# Replacements in a minibinder against replication factor A protein 3

Our target was replication factor A protein 3 from Neocallimastigaceae, or possibly one domain of it.

Target sequence: MEDSVVIPRINSSMFREYRDRIVRVVGQVLSTGNNNTIFLTTSDQGNINVTVNHMRAPYENSRFVEVIGQVTGDDSITETSPALSLGDNFDLESYNKLIQYQRKFTDIF

Starting minibinder: SSSSEEERLEKIQKYQLQYLRKREIIRRKIRELEDEEDDDDDDDEDRRKRKLKIEQLREILNVWEREYMNKMEQLLQ

Predicted starting complex, target first:
């Protein structure tokens, strides 16, 4: 895998702009359901759905997760890598600020 | 099995390298901005904008560190 590939960090308001792209999104687990769909609240407080293609354990074991996947709709993402647990104590508000700052510091994101 | 443990160790090493690279990029940017603070051509607005940029970069460092520590804590359990 080449190191030049950058996976952008996005929030729910950016999903339409990033349709079909591989992205990184962080959120709080709302529900894990009985199927391969997980619902998250993102750091800009949008609700998104995740189609799970890997282990469900990260979503069941943590309040906060990072999802890497392809945007498939205005509020939908399909996993391309296993989700990453962020534990139960993650500061979504600060994470939202990080996303807002990346437009200002494009040479480091 | 031992294969699963090897995959976990590789993931740990990957996140460490990624974090250290990101941290150094930001630290270098902060050092560059701090070196500009003694420029005689700067007006008060330039100094204020530079100070704000440094503070925002430090916020970014804190968020990346917290993200990294959370990921490592989960992987090391």
């Amino acid at each position: 895998m080449e190191d030049s590939v950058v996976i952008p960090r996005i929030n729910s308001s950016m999903f339409r702009e990033y349709r079909d792209r591989i992205v990184r999104v962080v959120g709080q687990v709302l529900s894990t359901g009985n199927n391969n769909t997980i619902f998250l609240t993102t750091s800009d407080q949008g609700n998104i759905n995740v189609t799970v293609n890997h282990m469900r354990a990260p979503y069941e074991n943590s309040r906060f997760v990072e999802v890497i996947g392809q945007v498939t709709g205005d509020d939908s993402i399909t996993e391309t890598s296993p989700a990453l647990s962020l534990g139960d104590n993650f500061d979504l508000e600060s994470y939202n600020k990080l996303i807002q700052y990346q437009r200002k510091f494009t040479d480091i994101f | 099995s031992s294969s699963s443990e090897e995959e976990r160790l590789e993931k740990i090493q990957k996140y460490q390298l990624q974090y250290l690279r990101k941290r150094e990029i930001i630290r270098r940017k902060i050092r560059e901005l701090e070196d500009e603070e003694d420029d005689d051509d700067d007006d008060d607005e330039d100094r204020r904008k530079r100070k704000l940029k440094i503070e925002q970069l430090r916020e970014i460092l804190n968020v990346w560190e917290r993200e990294y520590m959370n990921k490592m804590e989960q992987l090391l359990q």

Every structure and every effect on binding described here was computed rather than measured.

## Round 1: I to K at position 25

We began in the binder's first helix, with I to K at position 25. The isoleucine only grazed the target's I108.

The variant was about as good a predicted binder as the starting design, which stayed the running best. Lysine grazed I108 too, so there was probably little hydrophobic contact here to lose.

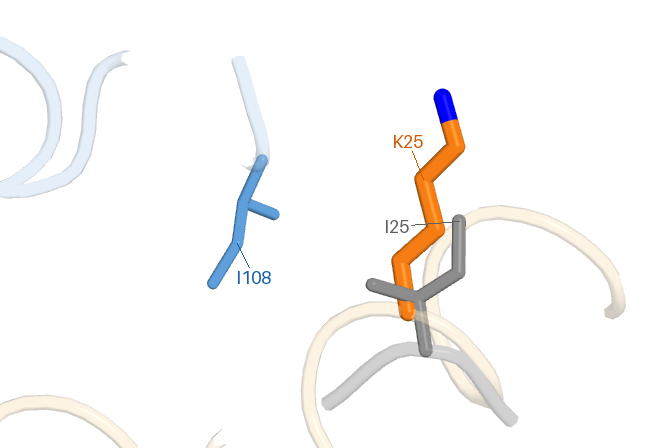
I to K at binder position 25 beside the target's I108, with the old side chain in gray, the new one in orange and target residues in blue. These views use one predicted model apiece and draw its polar contacts as dashes; the description keeps to bonds found in a majority of the models.

## Round 2: K to Q at position 53

Over in the binder's second helix came K to Q at position 53. The lysine rested against the target's F105.

As a predicted binder, this variant was level with the running best, and it was not kept. The glutamine could not be placed reliably, though the result suggested that positive charge was dispensable here.

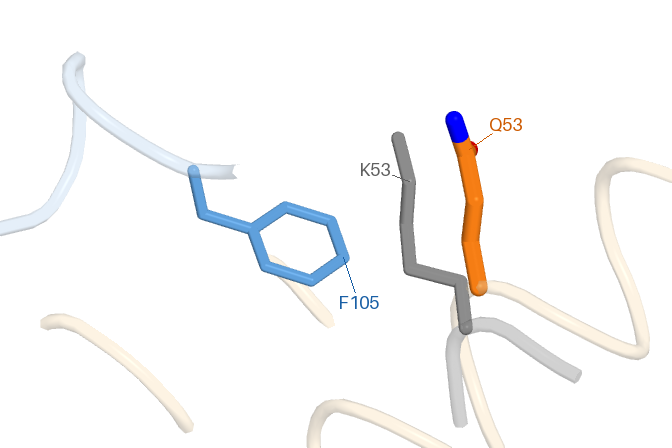
K to Q at binder position 53, with the target's F105.

## Round 3: E to D at position 59

Further along that helix was E to D at position 59. The glutamate formed a salt bridge with the target's K97, and both hydrogen-bonded to and leaned on the target's Y101.

The result was neither a better nor a poorer predicted binder, so glutamate stayed. Aspartate, shorter by a carbon, held on to Y101 but lost the salt bridge. Perhaps a negative charge near K97 sufficed without direct pairing.

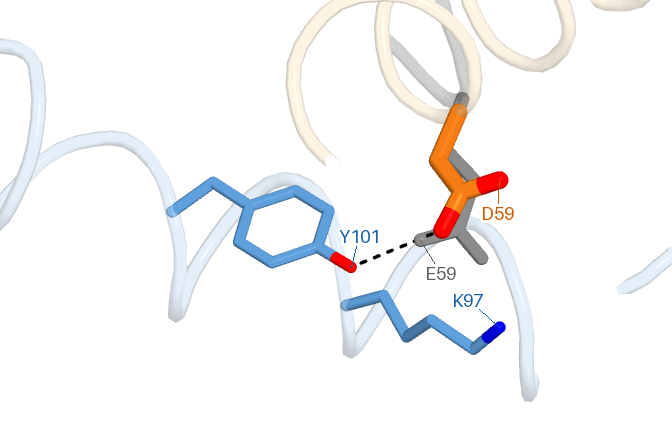
E to D at binder position 59, with the target's K97 and Y101.

## Round 4: E to W at position 67

Next came E to W at position 67, also in the second helix. This glutamate made a salt bridge with the target's R9, while sitting near the like charge of the target's E66.

Tryptophan gave a poorer predicted binder and was dropped. Its placement was uncertain, but a bulky neutral ring cannot form a salt bridge, and losing the pairing with R9 was a plausible cost.

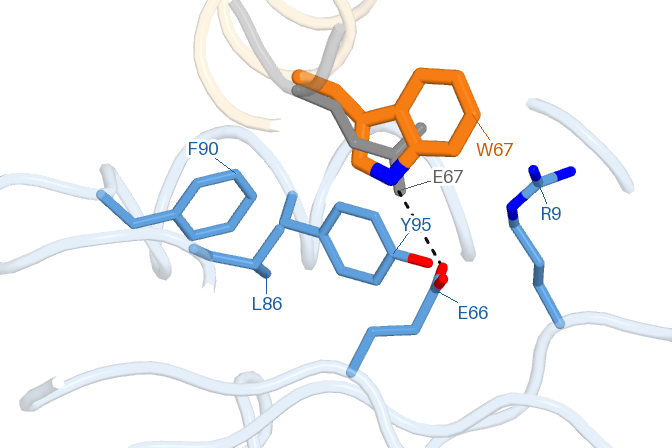
E to W at binder position 67, with the target's R9, E66, L86, F90 and Y95.

## Round 5: Q to L at position 56

Now consider Q to L at position 56 of the second helix. The glutamine lay against the target's Y101 and F105 and hydrogen-bonded to its K104.

This was a poorer predicted binder than the running best, and glutamine remained. No dependable pose emerged. Leucine might seem a natural neighbor for aromatic rings, but its side chain has nothing to offer K104 as a hydrogen-bond partner, which may have mattered.

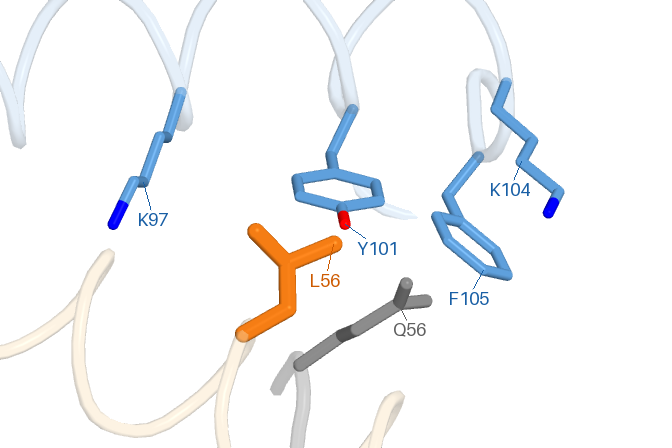
Q to L at binder position 56, with the target's K97, Y101, K104 and F105.

## Round 6: Q to E at position 56

The same glutamine, with its contacts to the target's Y101, F105 and K104, was the subject of Q to E at position 56.

Again we had a poorer predicted binder, and it was set aside. Its geometry was unresolved. Glutamate could in principle pair with K104, but a charge is costly to shield from water beside aromatic rings. Together, the two replacements suggested a preference for a polar but neutral side chain.

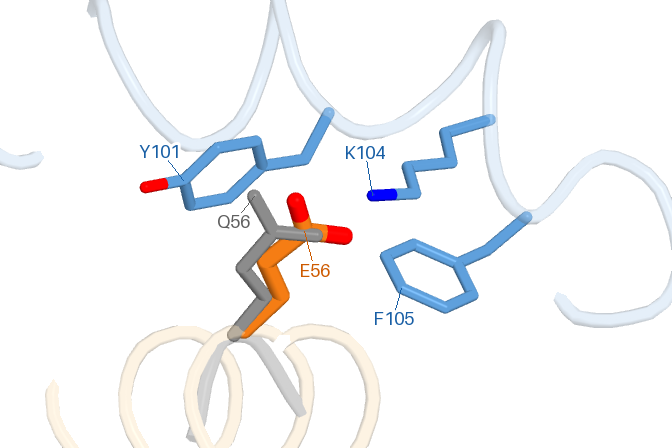
Q to E at binder position 56, laid onto the earlier design's pose, with the target's Y101, K104 and F105.

## Round 7: R to V at position 47

With R to V at position 47, we came to an arginine in the binder's second helix that had no lasting contact with the target.

The variant was a comparable predicted binder and was not carried forward. Valine also stayed clear of the target, which probably explained the indifference.

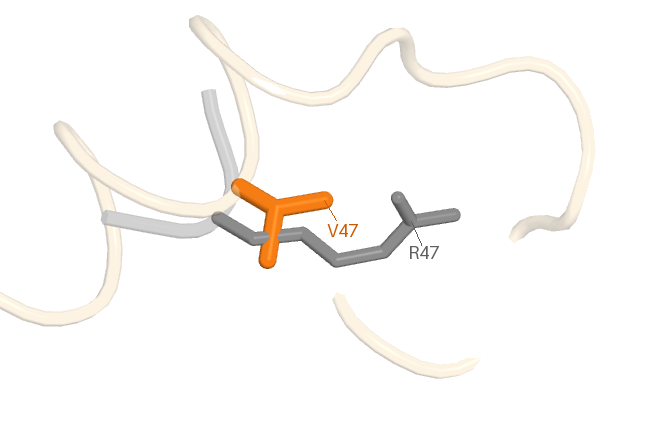
R to V at binder position 47, with no target residue close enough to be drawn.

## Round 8: V to I at position 63

What about V to I at position 63? This valine of the second helix sat against S94, Y95 and L98, all helical residues of the target.

Isoleucine made the design a better predicted binder, and it became the running best. The new side chain touched S94 and L98 but no longer Y95, and the binder's N70 lost its hydrogen bonds to the backbone of the target's L86 and N89. An extra carbon may have filled the space beside L98 more snugly, although the contacts alone did not explain the gain.

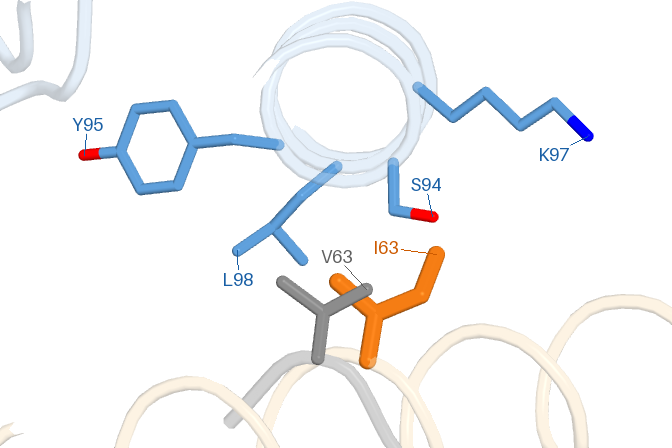
V to I at binder position 63, with the target's S94, Y95, K97 and L98.

## Round 9: R to H at position 21

Back in the first helix, the replacement was R to H at position 21. The arginine brushed M1 and D3 at the start of the target's chain.

We got much the same predicted binder, and the running best stood. Histidine made no persistent contact, so those glancing touches had probably contributed little.

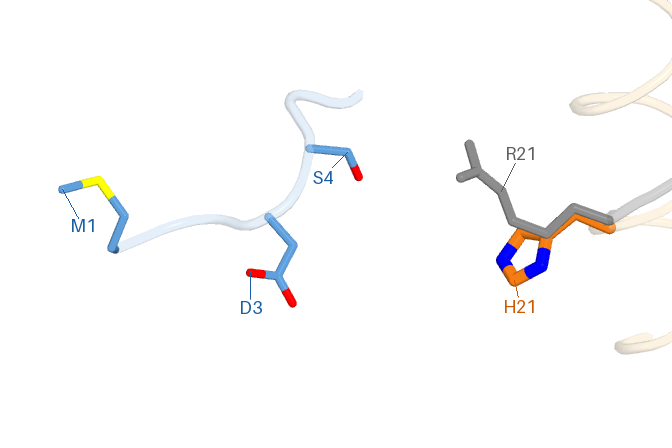
R to H at binder position 21, with the target's M1, D3 and S4.

## Round 10: N to Y at position 70

Late in the second helix came N to Y at position 70. In the running best, this asparagine lay against F90 in a target loop.

The tyrosine variant was a poorer predicted binder and went no further. It kept the F90 contact and even hydrogen-bonded to the backbone of the target's N89, but the binder's Y15 came away from the target's L84. Accommodating the large ring may have shifted the binder, trading a local gain for a loss elsewhere.

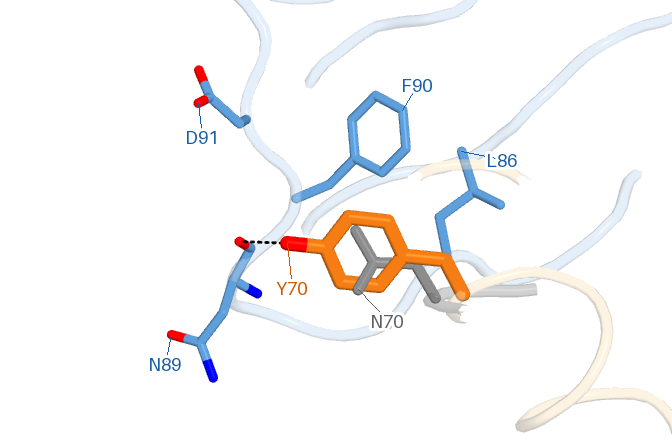
N to Y at binder position 70, with the target's L86, N89, F90 and D91.

## Round 11: E to Y at position 59

We returned to the glutamate that paired with the target's K97 and hydrogen-bonded to its Y101, for E to Y at position 59.

Out came a far poorer predicted binder, which was discarded. The tyrosine had no trustworthy pose. Unlike aspartate, it removed the negative charge and added a large ring, and either could have hurt.

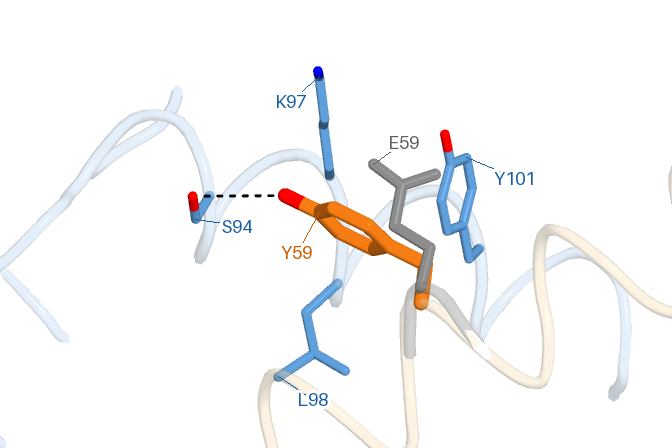
E to Y at binder position 59, with the target's S94, K97, L98 and Y101.

## Round 12: R to M at position 66

Then came R to M at position 66, in the binder's second helix. The arginine had paired with the target's D91 in the starting design, but in the running best it hydrogen-bonded to the target's S94.

A better predicted binder resulted, and this new running best carried M66 alongside I63. Methionine settled against the target's F90 and D91. The binder's N70 regained its hydrogen bonds to the backbone of L86 and N89, and the binder's K71 was no longer near the like charge of the target's R9. A flexible, nonpolar chain plausibly suited the F90 ring, though the neighboring adjustments may also have helped.

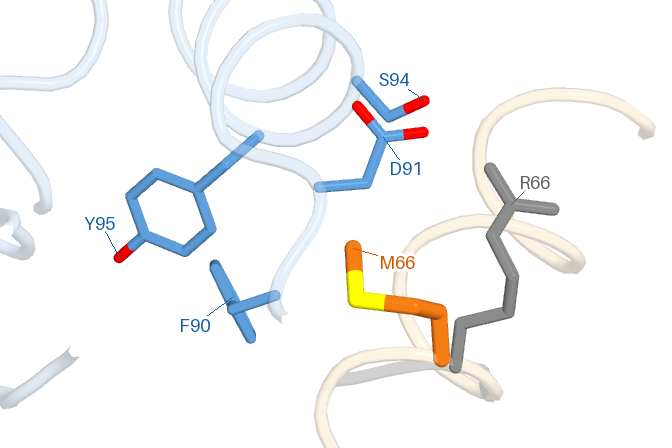
R to M at binder position 66, with the target's F90, D91, S94 and Y95.

## Round 13: E to D at position 67

Next door was E to D at position 67. Recall that this glutamate formed a salt bridge with the target's R9, close to the target's E66.

The shorter acid yielded a far poorer predicted binder and was not retained. It merely skimmed the target's R9, F90 and Y95, with no salt bridge. Elsewhere, the binder's K22 left R9 for the backbone of I108 and the side chain of F109, and its W64 met R9. However, its K29 lost a salt bridge to the target's D107, and its N70 lost the hydrogen bond to N89. Since tryptophan had also fared badly, this position seemed to need both the charge and the reach of glutamate.

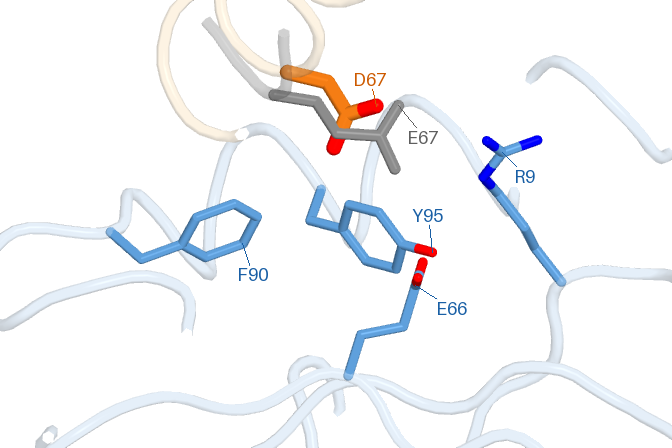
E to D at binder position 67, with the target's R9, E66, F90 and Y95.

## Round 14: I to Q at position 63

The following replacement was I to Q at position 63, where isoleucine nestled against the target's S94 and L98.

With glutamine, the design was a much poorer predicted binder, so isoleucine stayed. The pose was too uncertain to read. A polar amide is an awkward partner for L98, and the results with valine, isoleucine and glutamine together pointed to a hydrophobic site.

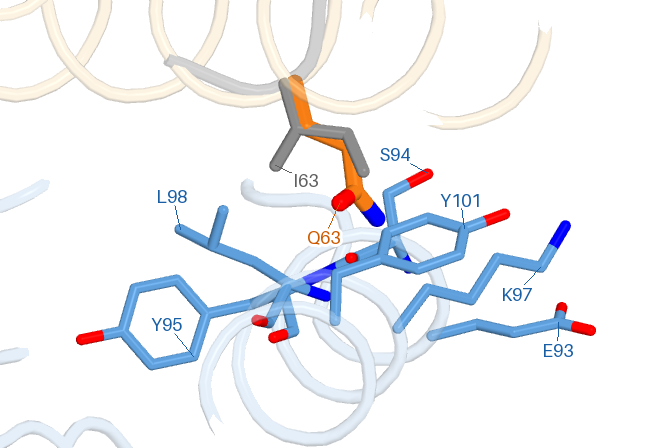
I to Q at binder position 63, laid onto the earlier design's pose, with the target's S94, Y95, K97, L98 and Y101.

## Round 15: E to Q at position 59

Now take E to Q at position 59. The glutamate still engaged the target's K97 through its charge, and Y101 through packing and a hydrogen bond.

The amide version was a poorer predicted binder and was left behind. It preserved the Y101 contacts but lost the K97 salt bridge, and the binder's K29 also parted from the target's D107. Remember that aspartate had lost the K97 bridge without evident cost. That comparison suggested the negative charge itself mattered.

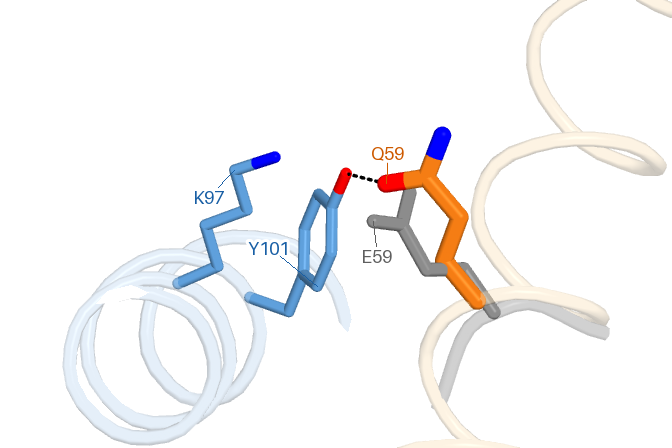
E to Q at binder position 59, with the target's K97 and Y101.

## Round 16: E to L at position 59

At the same site came E to L at position 59, again replacing the partner of the target's K97 and Y101.

Leucine left us with a far poorer predicted binder, and glutamate was retained. We had no reliable structure to inspect, but the series suggested an order. Acids did best, a neutral amide that still bonded to Y101 came next, and the more hydrophobic leucine and tyrosine did worst.

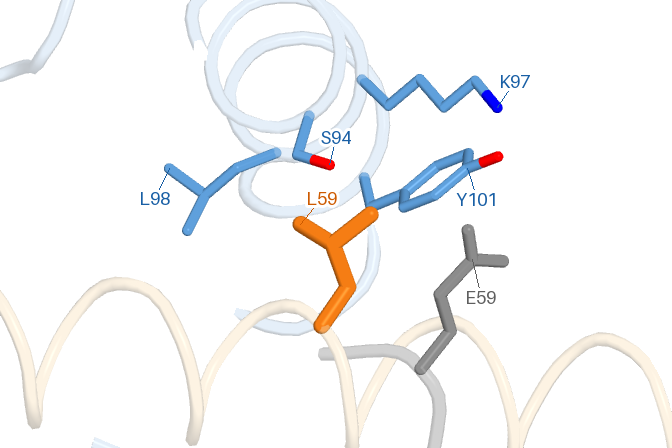
E to L at binder position 59, with the target's S94, K97, L98 and Y101.

## Round 17: W to L at position 64

Our next replacement was W to L at position 64 of the second helix. The tryptophan pressed against the target's L98 and F109.

This variant was a better predicted binder and took over as the running best, adding L64 to I63 and M66. Leucine kept the L98 contact and gave up F109. Meanwhile, the binder's K22 moved away from the like charge of the target's R9 and hydrogen-bonded to the backbone of I108. The smaller side chain may have let the surfaces settle together. Yet K22 had made that same move in round 13, so it could hardly be the whole explanation.

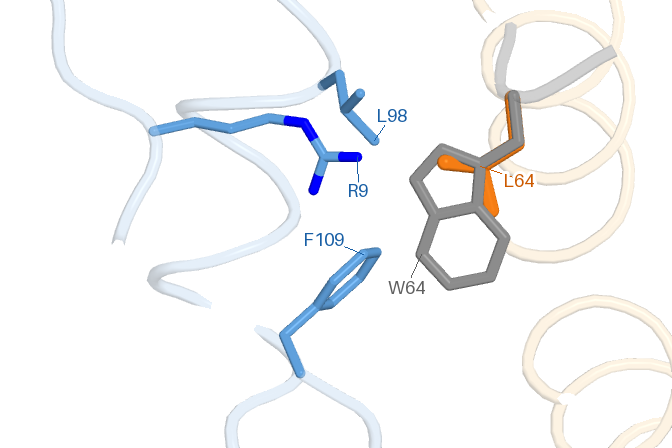
W to L at binder position 64, with the target's R9, L98 and F109.

## Round 18: S to F at position 2

At the start of the binder's first helix came S to F at position 2. The serine had no regular partner on the target.

The design was essentially unchanged as a predicted binder, and serine was kept. Phenylalanine found no partner either, presumably because it lay too far from the interface.

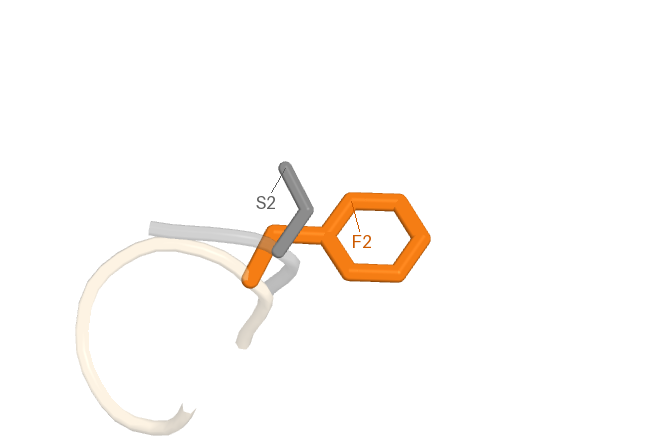
S to F at binder position 2, with no target residue close enough to be drawn.

## Round 19: R to A at position 28

Also in the first helix was R to A at position 28. This arginine did not consistently touch the target.

Alanine gave an equivalent predicted binder, leaving the running best in place. It made no stable contact either, so the long charged chain apparently added little.

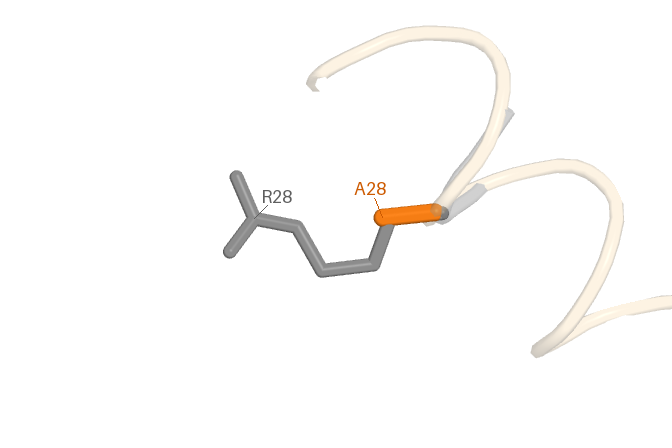
R to A at binder position 28, with no target residue close enough to be drawn.

## The resulting design

The overall best design came from round 17. It carried V to I at position 63, R to M at position 66 and W to L at position 64. It was a far better predicted binder than the starting design, and its interface was modelled with confidence.

Final minibinder: SSSSEEERLEKIQKYQLQYLRKREIIRRKIRELEDEEDDDDDDDEDRRKRKLKIEQLREILNILEMEYMNKMEQLLQ

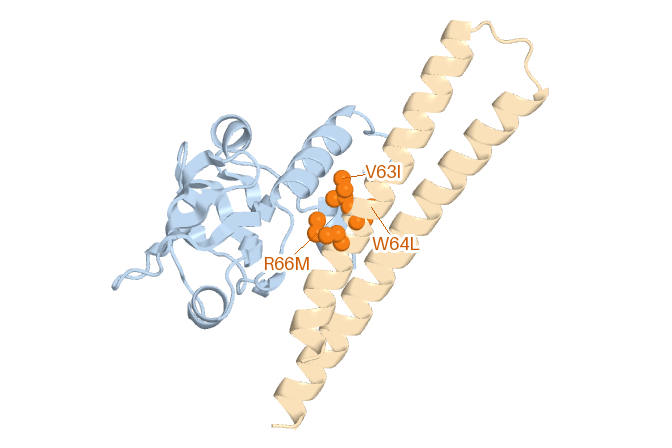
The whole final complex, with the target in pale blue, the binder in pale orange and the side chains that differ from the start as orange spheres.

## What this target wants from a binder

The predictions favored a second helix with moderately sized nonpolar side chains at the center of its binding face. That meant isoleucine at binder position 63 and leucine at 64, both against the target's L98, and methionine at 66 against its F90. The binder's L57 and I60, never varied, extended this surface over the target's F105, with I60 also reaching Y101 and F109.

Around that center, the predictions favored particular polar groups. Binder position 56 did best with neutral glutamine beside the target's Y101, F105 and K104. Position 59 needed an acid of either length near K97 and Y101, while position 67 needed glutamate, apparently to reach R9. At position 70, asparagine was preferred to bulky tyrosine.

The binder's first helix added contacts that were never directly tested: Y15 with the target's L84, K22 and I26 with I108, and K29 with D107. The replacements tried at binder positions 2, 21, 25, 28, 47 and 53 made little difference.

What the predictions argued against was removing the charge at binder position 59, shortening the acid at 67, putting leucine or an acid at 56, or placing a polar amide at 63. Large rings also deserved caution, since a smaller side chain was favored over the aromatic one at positions 59, 64, 67 and 70.